# Mutating a minibinder against SarZ

The target is the HTH-type transcriptional regulator SarZ from Eubacteriales.

Target sequence: MDEFSVALNDILVEAYYNILDFEEQAIKKDHRLKLSINEMHLIEAVGKKNGKGRTIGEIAEDLRITMPSATIAVNKITAKGYTEKMRCQEDGRVVRVRLTKEGQKIERYHRFYHHRMVEELSKNLTDEERQCLVRAIKKLNTFFQNSLREGEKE

Starting binder: DDDDDEADKKIDSFIKVLAAILKIFIFFRLEKYLVILIQKFDDDDDSDEVIEKVVDEAFKFQRKVFSKFVPELKKLKVILVKEAKKKKS

Co-folded model of the target and the binder:
Amino acid sequence: MDEFSVALNDILVEAYYNILDFEEQAIKKDHRLKLSINEMHLIEAVGKKNGKGRTIGEIAEDLRITMPSATIAVNKITAKGYTEKMRCQEDGRVVRVRLTKEGQKIERYHRFYHHRMVEELSKNLTDEERQCLVRAIKKLNTFFQNSLREGEKE
Amino acid sequence: DDDDDEADKKIDSFIKVLAAILKIFIFFRLEKYLVILIQKFDDDDDSDEVIEKVVDEAFKFQRKVFSKFVPELKKLKVILVKEAKKKKS
């Protein structure tokens, strides 16, 4: 393995262990989180389409999970007070899920965080460097998508 | 000569892009810290100003984590400059 590859591996391994160590320090000993990361992403998925409400099928498709799994997850965050079910007045058999005020609050925090993340990543980069970053991310996404397709083929 | 200047610019850009990738890794890995801060500042005030301050606090911590990798990025830059000069000799 050449000197560059050794140095890159050392940075990646150091990053992994240092981030785990800081994550442990950031989480208090008695840290019962009211909300998991997966639940935060579910709240974001429910809030799409300007909060007008989404069906379980739409949410399941966005999150790439089964409809039974989405139903269970939505029921859980509904019980926690972040979402509510509503029936379409034109067709009472259509059930949509929308954010409550507490759910909207969580969604706004998450949206501000991601917007700020993009700002922090792109500042001090030239246009060429930003394009290089986007290309690298796209290659990673393609790699993961191909890996998922191979797993689906069994 | 002019090839050294071109190589130096490419090395600087590579280090910047690598740093951005490390920041992505840090930001996603430490997203839990945002959840912790939201719970700590769980009050009725949800104005954009309050949300910005809570998000700012999360990013202060993440910048502190990133700062520990600056020396390693500098070491990598030295290696790359040294290798570029080796090709010239």

All structures and outcomes here are computed predictions rather than measurements, so real binding may differ.

## Step 1: Ile79→Phe, Leu80→Phe

These mutations in binder helix 2 are predicted to leave binding about the same. Phe79 keeps isoleucine's contact with target Glu3 and adds target Phe4, which position 80 touches with either side chain. Binder Leu22 and Leu76 lose some packing, so the larger rings seem only to redistribute contacts. The starting binder remains the working design.

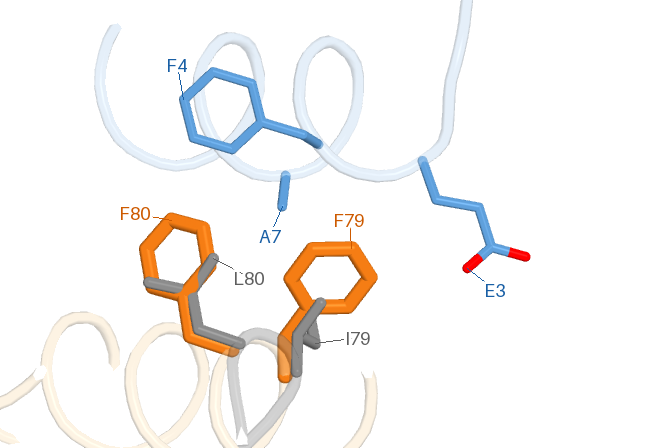
Ile79→Phe and Leu80→Phe near target Glu3, Phe4 and Ala7, with old side chains gray, new ones orange and target residues blue. These views use one predicted model apiece and draw its polar contacts as dashes; the discussion ignores those that don't recur across predictions.

## Step 2: Ile21→Pro, Lys23→Pro

The two prolines are predicted to impair binding and are dropped. Position 21 only grazes the target either way, but position 23 gives up its packing on target Leu121, and binder Ile24 loses target Ile137. Proline cannot donate a backbone hydrogen bond, so it probably distorts binder helix 1.

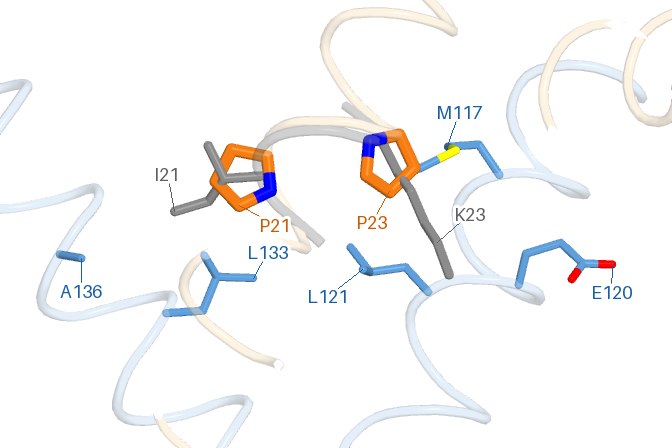
Ile21→Pro and Lys23→Pro near target Met117, Leu121 and Leu133.

## Step 3: Phe14→Asp, Ile26→Leu, Glu52→Gln, Phe59→Leu

Predicted binding hardly changes, and the working design stays. Position 14 has no stable target contact before or after, while positions 26 and 52 still meet target Ile19 and Phe112, respectively. Leu59 keeps target Tyr113 and Arg116 but misses Met117 and Glu120, a loss apparently tolerated in this combination.

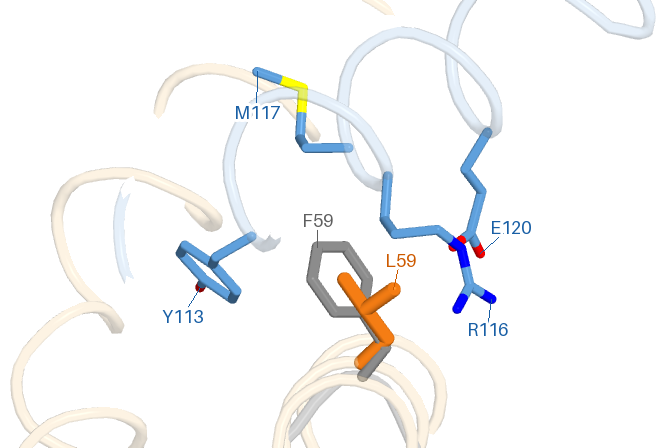
Phe59→Leu beside target Tyr113, Arg116, Met117 and Glu120.

## Step 4: Ile26→Lys, Phe28→Leu, Asp48→Asn, Phe59→Thr

This set is predicted to impair binding severely and is discarded. The binder can no longer be placed reliably, so only the old contacts offer clues. Ile26 lay against target Ile19, both phenylalanines touched target Met117, and Asp48 formed a salt bridge with target Arg108. Disturbing hydrophobic packing and a charge pair at once may be too much, but no single mutation can be blamed.

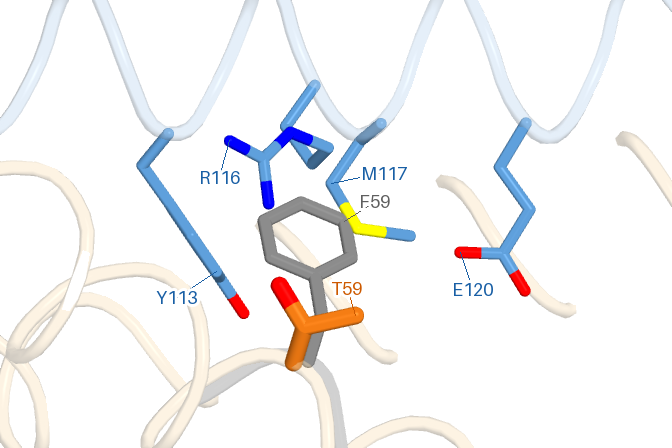
Phe59→Thr with target Tyr113, Arg116, Met117 and Glu120.

## Step 5: Leu30→Gly, Ile36→Tyr

Together these are predicted to improve binding, and both enter the working design. Ile36 touched only target Ile27, whereas Tyr36 also covers His31 and Leu33 in the same target loop. Gly30 gives up leucine's packing on target Glu23, and binder Glu31 gains target Met40. A broad ring plausibly suits the loop, and removing leucine may ease crowding, though the contributions are not separated.

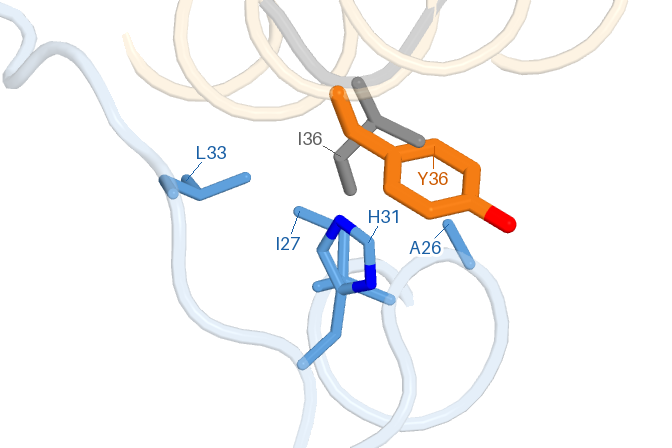
Ile36→Tyr beside target Ile27, His31 and Leu33.

## Step 6: Ile21→Pro, Asp48→Trp, Val54→Phe, Phe61→Thr

The combination is predicted to impair binding greatly and is not kept. Trp48 still touches target Phe112 but cannot replace the salt bridge to target Arg108. Thr61 loses the ring's contacts with target Phe22 and Ala26, while position 54 stays on target Tyr109. Pro21 and binder Val17 both come away from target Leu133, again suggesting a disturbed helix.

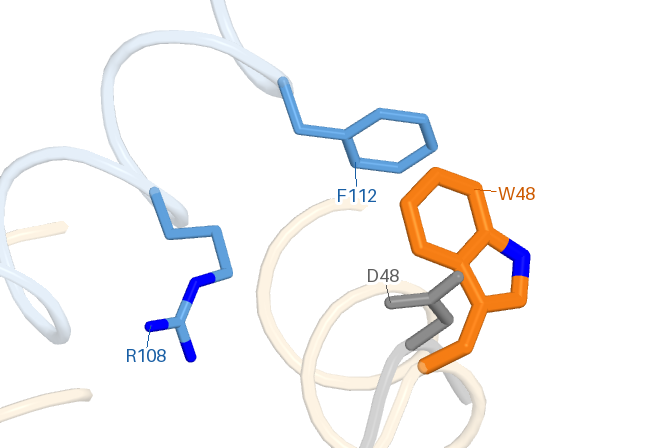
Asp48→Trp beside target Arg108 and Phe112.

## Step 7: Glu31→Phe, Phe59→Leu

This pair is predicted to impair binding, so the working design stands. Glu31 was hydrogen bonded to target His41, His110 and His114. Phenylalanine packs in the same site but makes none of those bonds. Leu59 sheds the same contacts as in step 3, where it was tolerated, making position 31 the likelier cause.

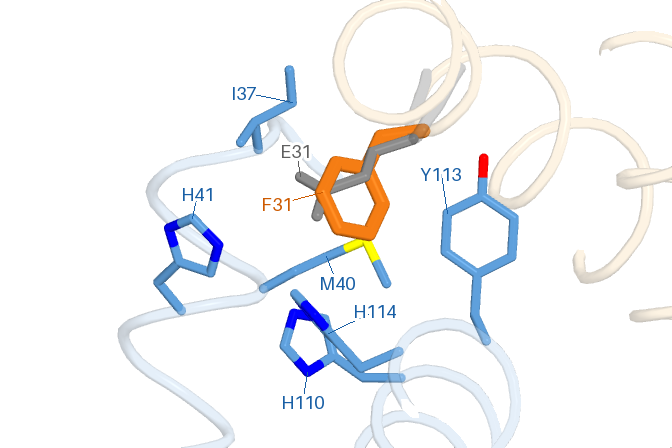
Glu31→Phe among target His41, His110, Tyr113 and His114.

## Step 8: Gly30→Trp, Tyr36→Leu

Changing these positions again is predicted to impair binding, so Gly30 and Tyr36 stay. Leu36 retains target Ile27 and Leu33 but loses His31. Trp30 reaches target Phe22 and Ala26, while binder Phe61 loses that same alanine. The bulky tryptophan may be competing for surface the binder already covers.

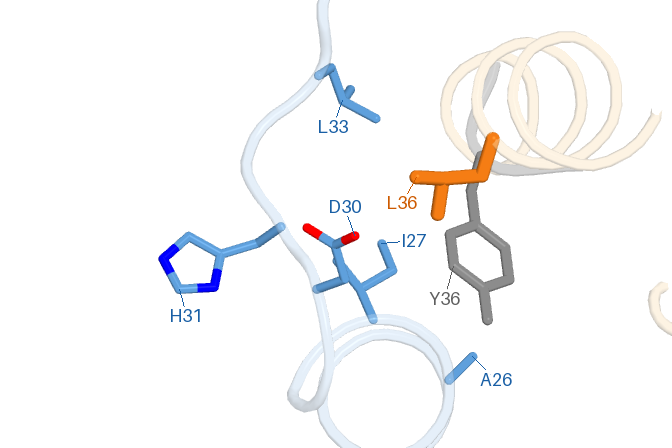
Tyr36→Leu beside target Ile27, His31 and Leu33.

## Step 9: Lys16→Arg, Ile51→Val

Little change in binding is predicted, and neither mutation is adopted. Arg16 packs less than lysine but preserves the salt bridge to target Glu129. The shorter Val51 loses target Arg108 while staying on Tyr109 and Phe112. Both seem to conserve the chemistry that matters.

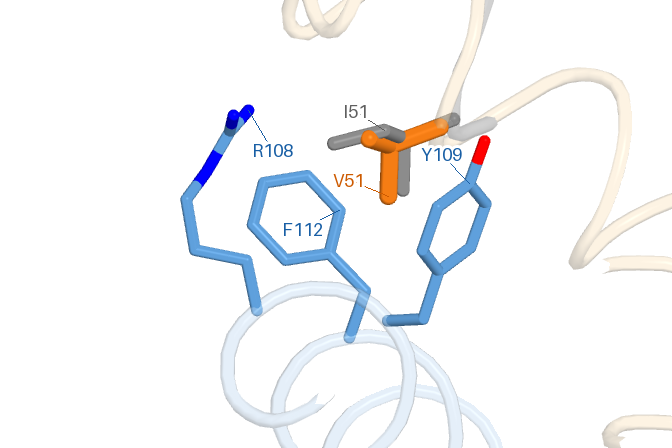
Ile51→Val beside target Arg108, Tyr109 and Phe112.

## Step 10: Glu31→Tyr, Leu73→Arg

These mutations are predicted to impair binding and are left behind. Tyr31 hydrogen bonds to target His110 but lacks glutamate's bonds to His41 and His114. Leu73 only brushed target Ile11, and arginine finds no lasting partner on the target. Taken with step 7, this suggests the histidines prefer a carboxylate to an aromatic ring.

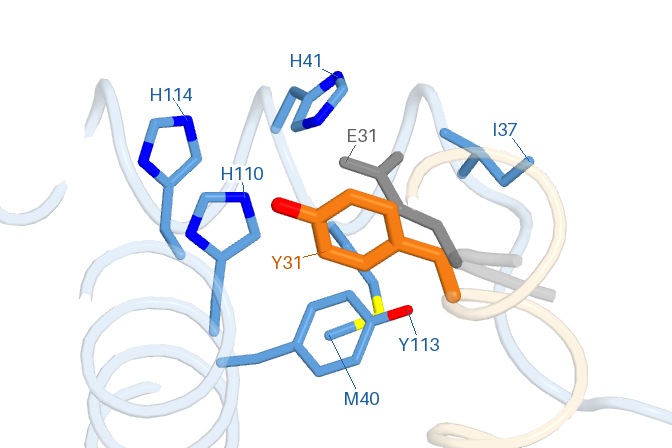
Glu31→Tyr among target Met40, His41, His110 and His114.

## Step 11: Phe27→Gly, Lys32→Arg, Gln39→Glu, Asp43→Pro

Binding is predicted to stay roughly level, and the working design is unchanged. Gly27 loses packing on target Met117, while Arg32 trades target Ile27 for a salt bridge with Glu23. Glu39 adds hydrogen bonds to target His31 and the backbone of target Leu35. Positions 27 and 43 keep their backbone bonds to target Tyr113 and Lys105, respectively. Gains and losses may cancel.

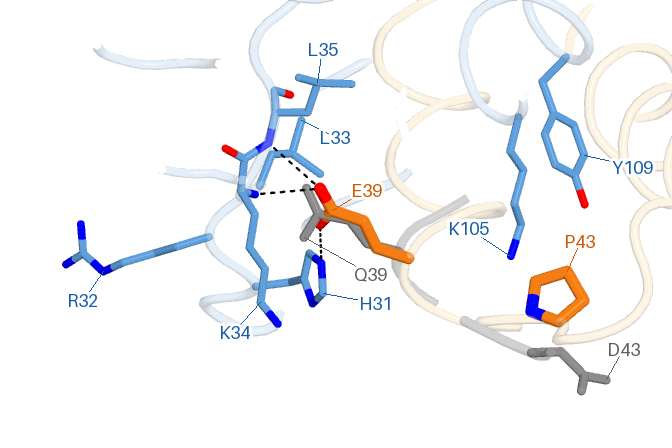
Gln39→Glu and Asp43→Pro near target His31, Lys34, Leu35 and Lys105.

## Step 12: Lys16→Arg, Glu72→Lys

The predicted effect on binding is negligible, so neither is carried forward. Arg16 again pairs with target Glu129. Glu72 sat near the like charges of target Asp10 and Glu14, and Lys72 packs against both. Reversing that charge looks helpful, and the contacts do not clearly explain the lack of benefit.

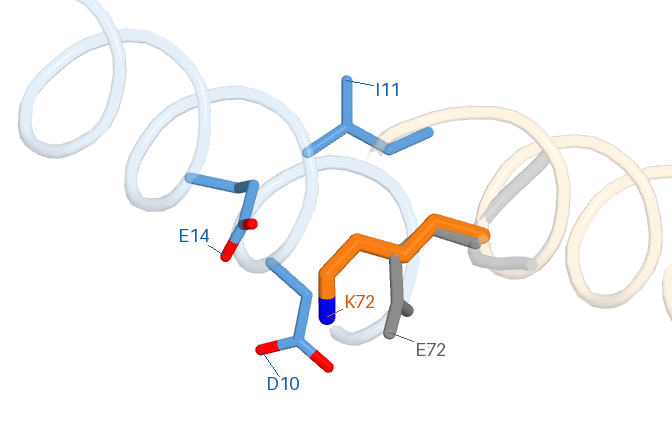
Glu72→Lys beside target Asp10, Ile11 and Glu14.

## Step 13: Lys16→Tyr, Phe27→Trp, Leu34→Ile, Leu76→Val

As a group, these are predicted to impair binding and are rejected. Trp27 extends onto target Glu120 and Leu121, and Ile34 adds target Met40. However, Tyr16 forfeits the salt bridge to target Glu129, and Val76 falls short of target Phe4 and Ile11. Those losses may outweigh the added packing.

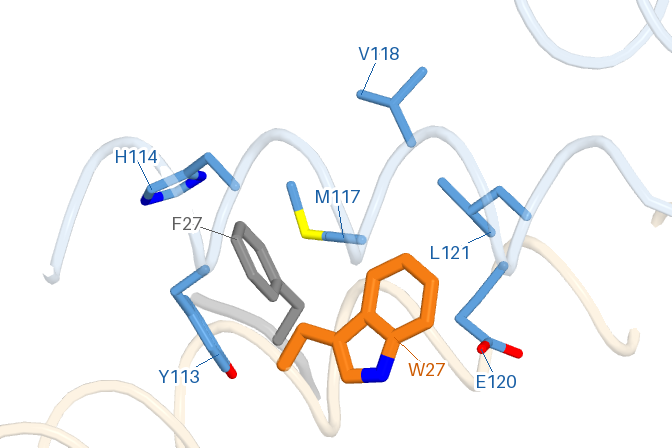
Phe27→Trp beside target Tyr113, Met117, Glu120 and Leu121.

## Step 14: Lys32→Pro, Ile38→Lys

The pair is predicted to impair binding and is set aside. Lys38 keeps target Tyr109 and gains a salt bridge with target Glu102. Position 32, however, loses target Ile27, and its binder neighbors Glu31, Tyr33 and Tyr36 lose some original packing. Another proline within helix 1 is the plausible cause.

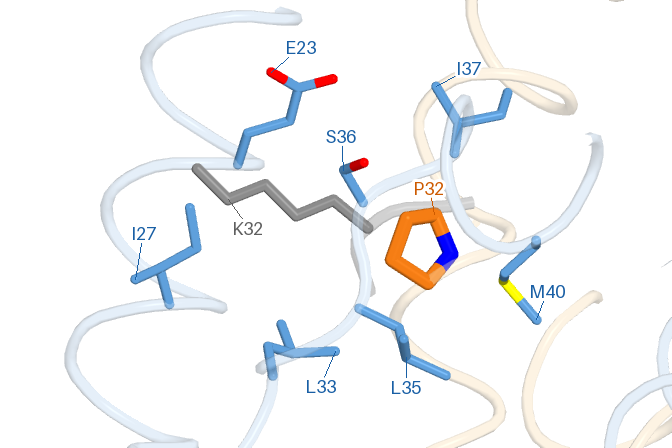
Lys32→Pro near target Ile27, Leu33, Ser36 and Ile37.

## Step 15: Val35→Leu, Gln39→Glu, Phe41→Thr, Asp43→Pro

This combination is predicted to improve binding and joins the working design. Binder Leu35 exchanges target Leu33 for Ser36, and Glu39 adds a hydrogen bond to target His31. In the binder loop, Phe41 had no consistent target contact, whereas Thr41 hydrogen bonds to target Lys105. Position 43 loses its backbone bond to that lysine. Glu39 and Pro43 also appeared in the neutral step 11, which hints at a role for binder Leu35 or Thr41 without isolating either.

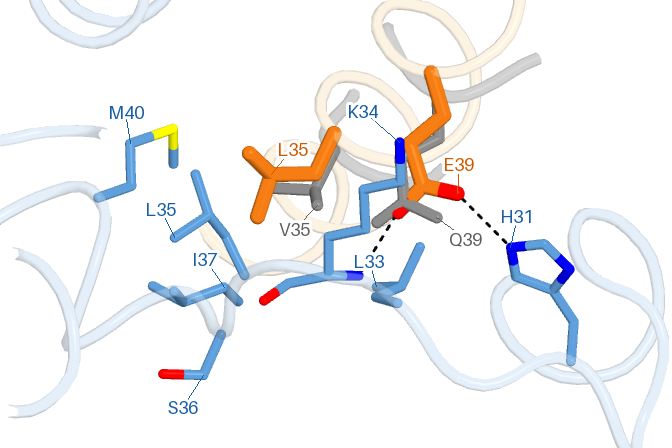
Val35→Leu and Gln39→Glu near target His31, Lys34, Ser36 and Met40.

## The final design

The best design overall combines steps 5 and 15 and is predicted to bind better than the start, with a confidently modelled interface.

Final binder: DDDDDEADKKIDSFIKVLAAILKIFIFFRGEKYLLYLIEKTDPDDDSDEVIEKVVDEAFKFQRKVFSKFVPELKKLKVILVKEAKKKKS

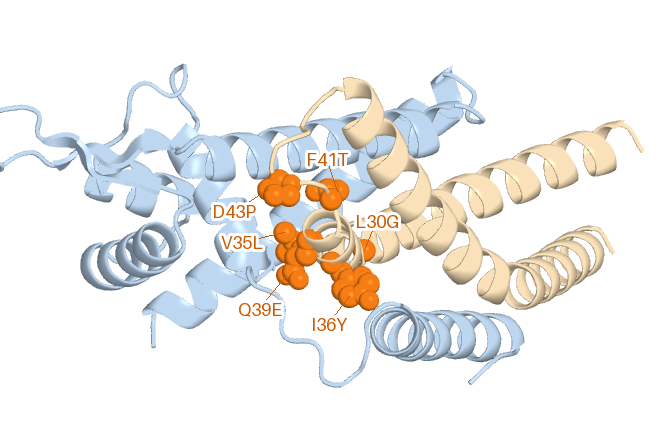
The final complex, with the target pale blue, the binder pale orange and side chains that differ from the start as orange spheres.

## What SarZ wants from a binder

Since every step combines mutations, preferences at single positions are inferences. The predictions favor a largely hydrophobic binder face with well-placed charges: Glu31 among the target's histidines, lysine or arginine at 16 facing target Glu129, and probably Asp48 against target Arg108.

Around the target loop from Ile27 to Ser36, they favor binder Tyr36 together with Gly30, and binder Leu35 and Glu39 together with Thr41 and Pro43. Sizable hydrophobic side chains also seem worth keeping at binder position 61, against target Phe22, and at 76, against target Phe4 and Ile11.

The predictions disfavor aromatic rings at binder position 31 and prolines within helix 1, although the loop accepts one. Extra bulk is no dependable gain, especially when a salt bridge or hydrogen bonds are lost along the way.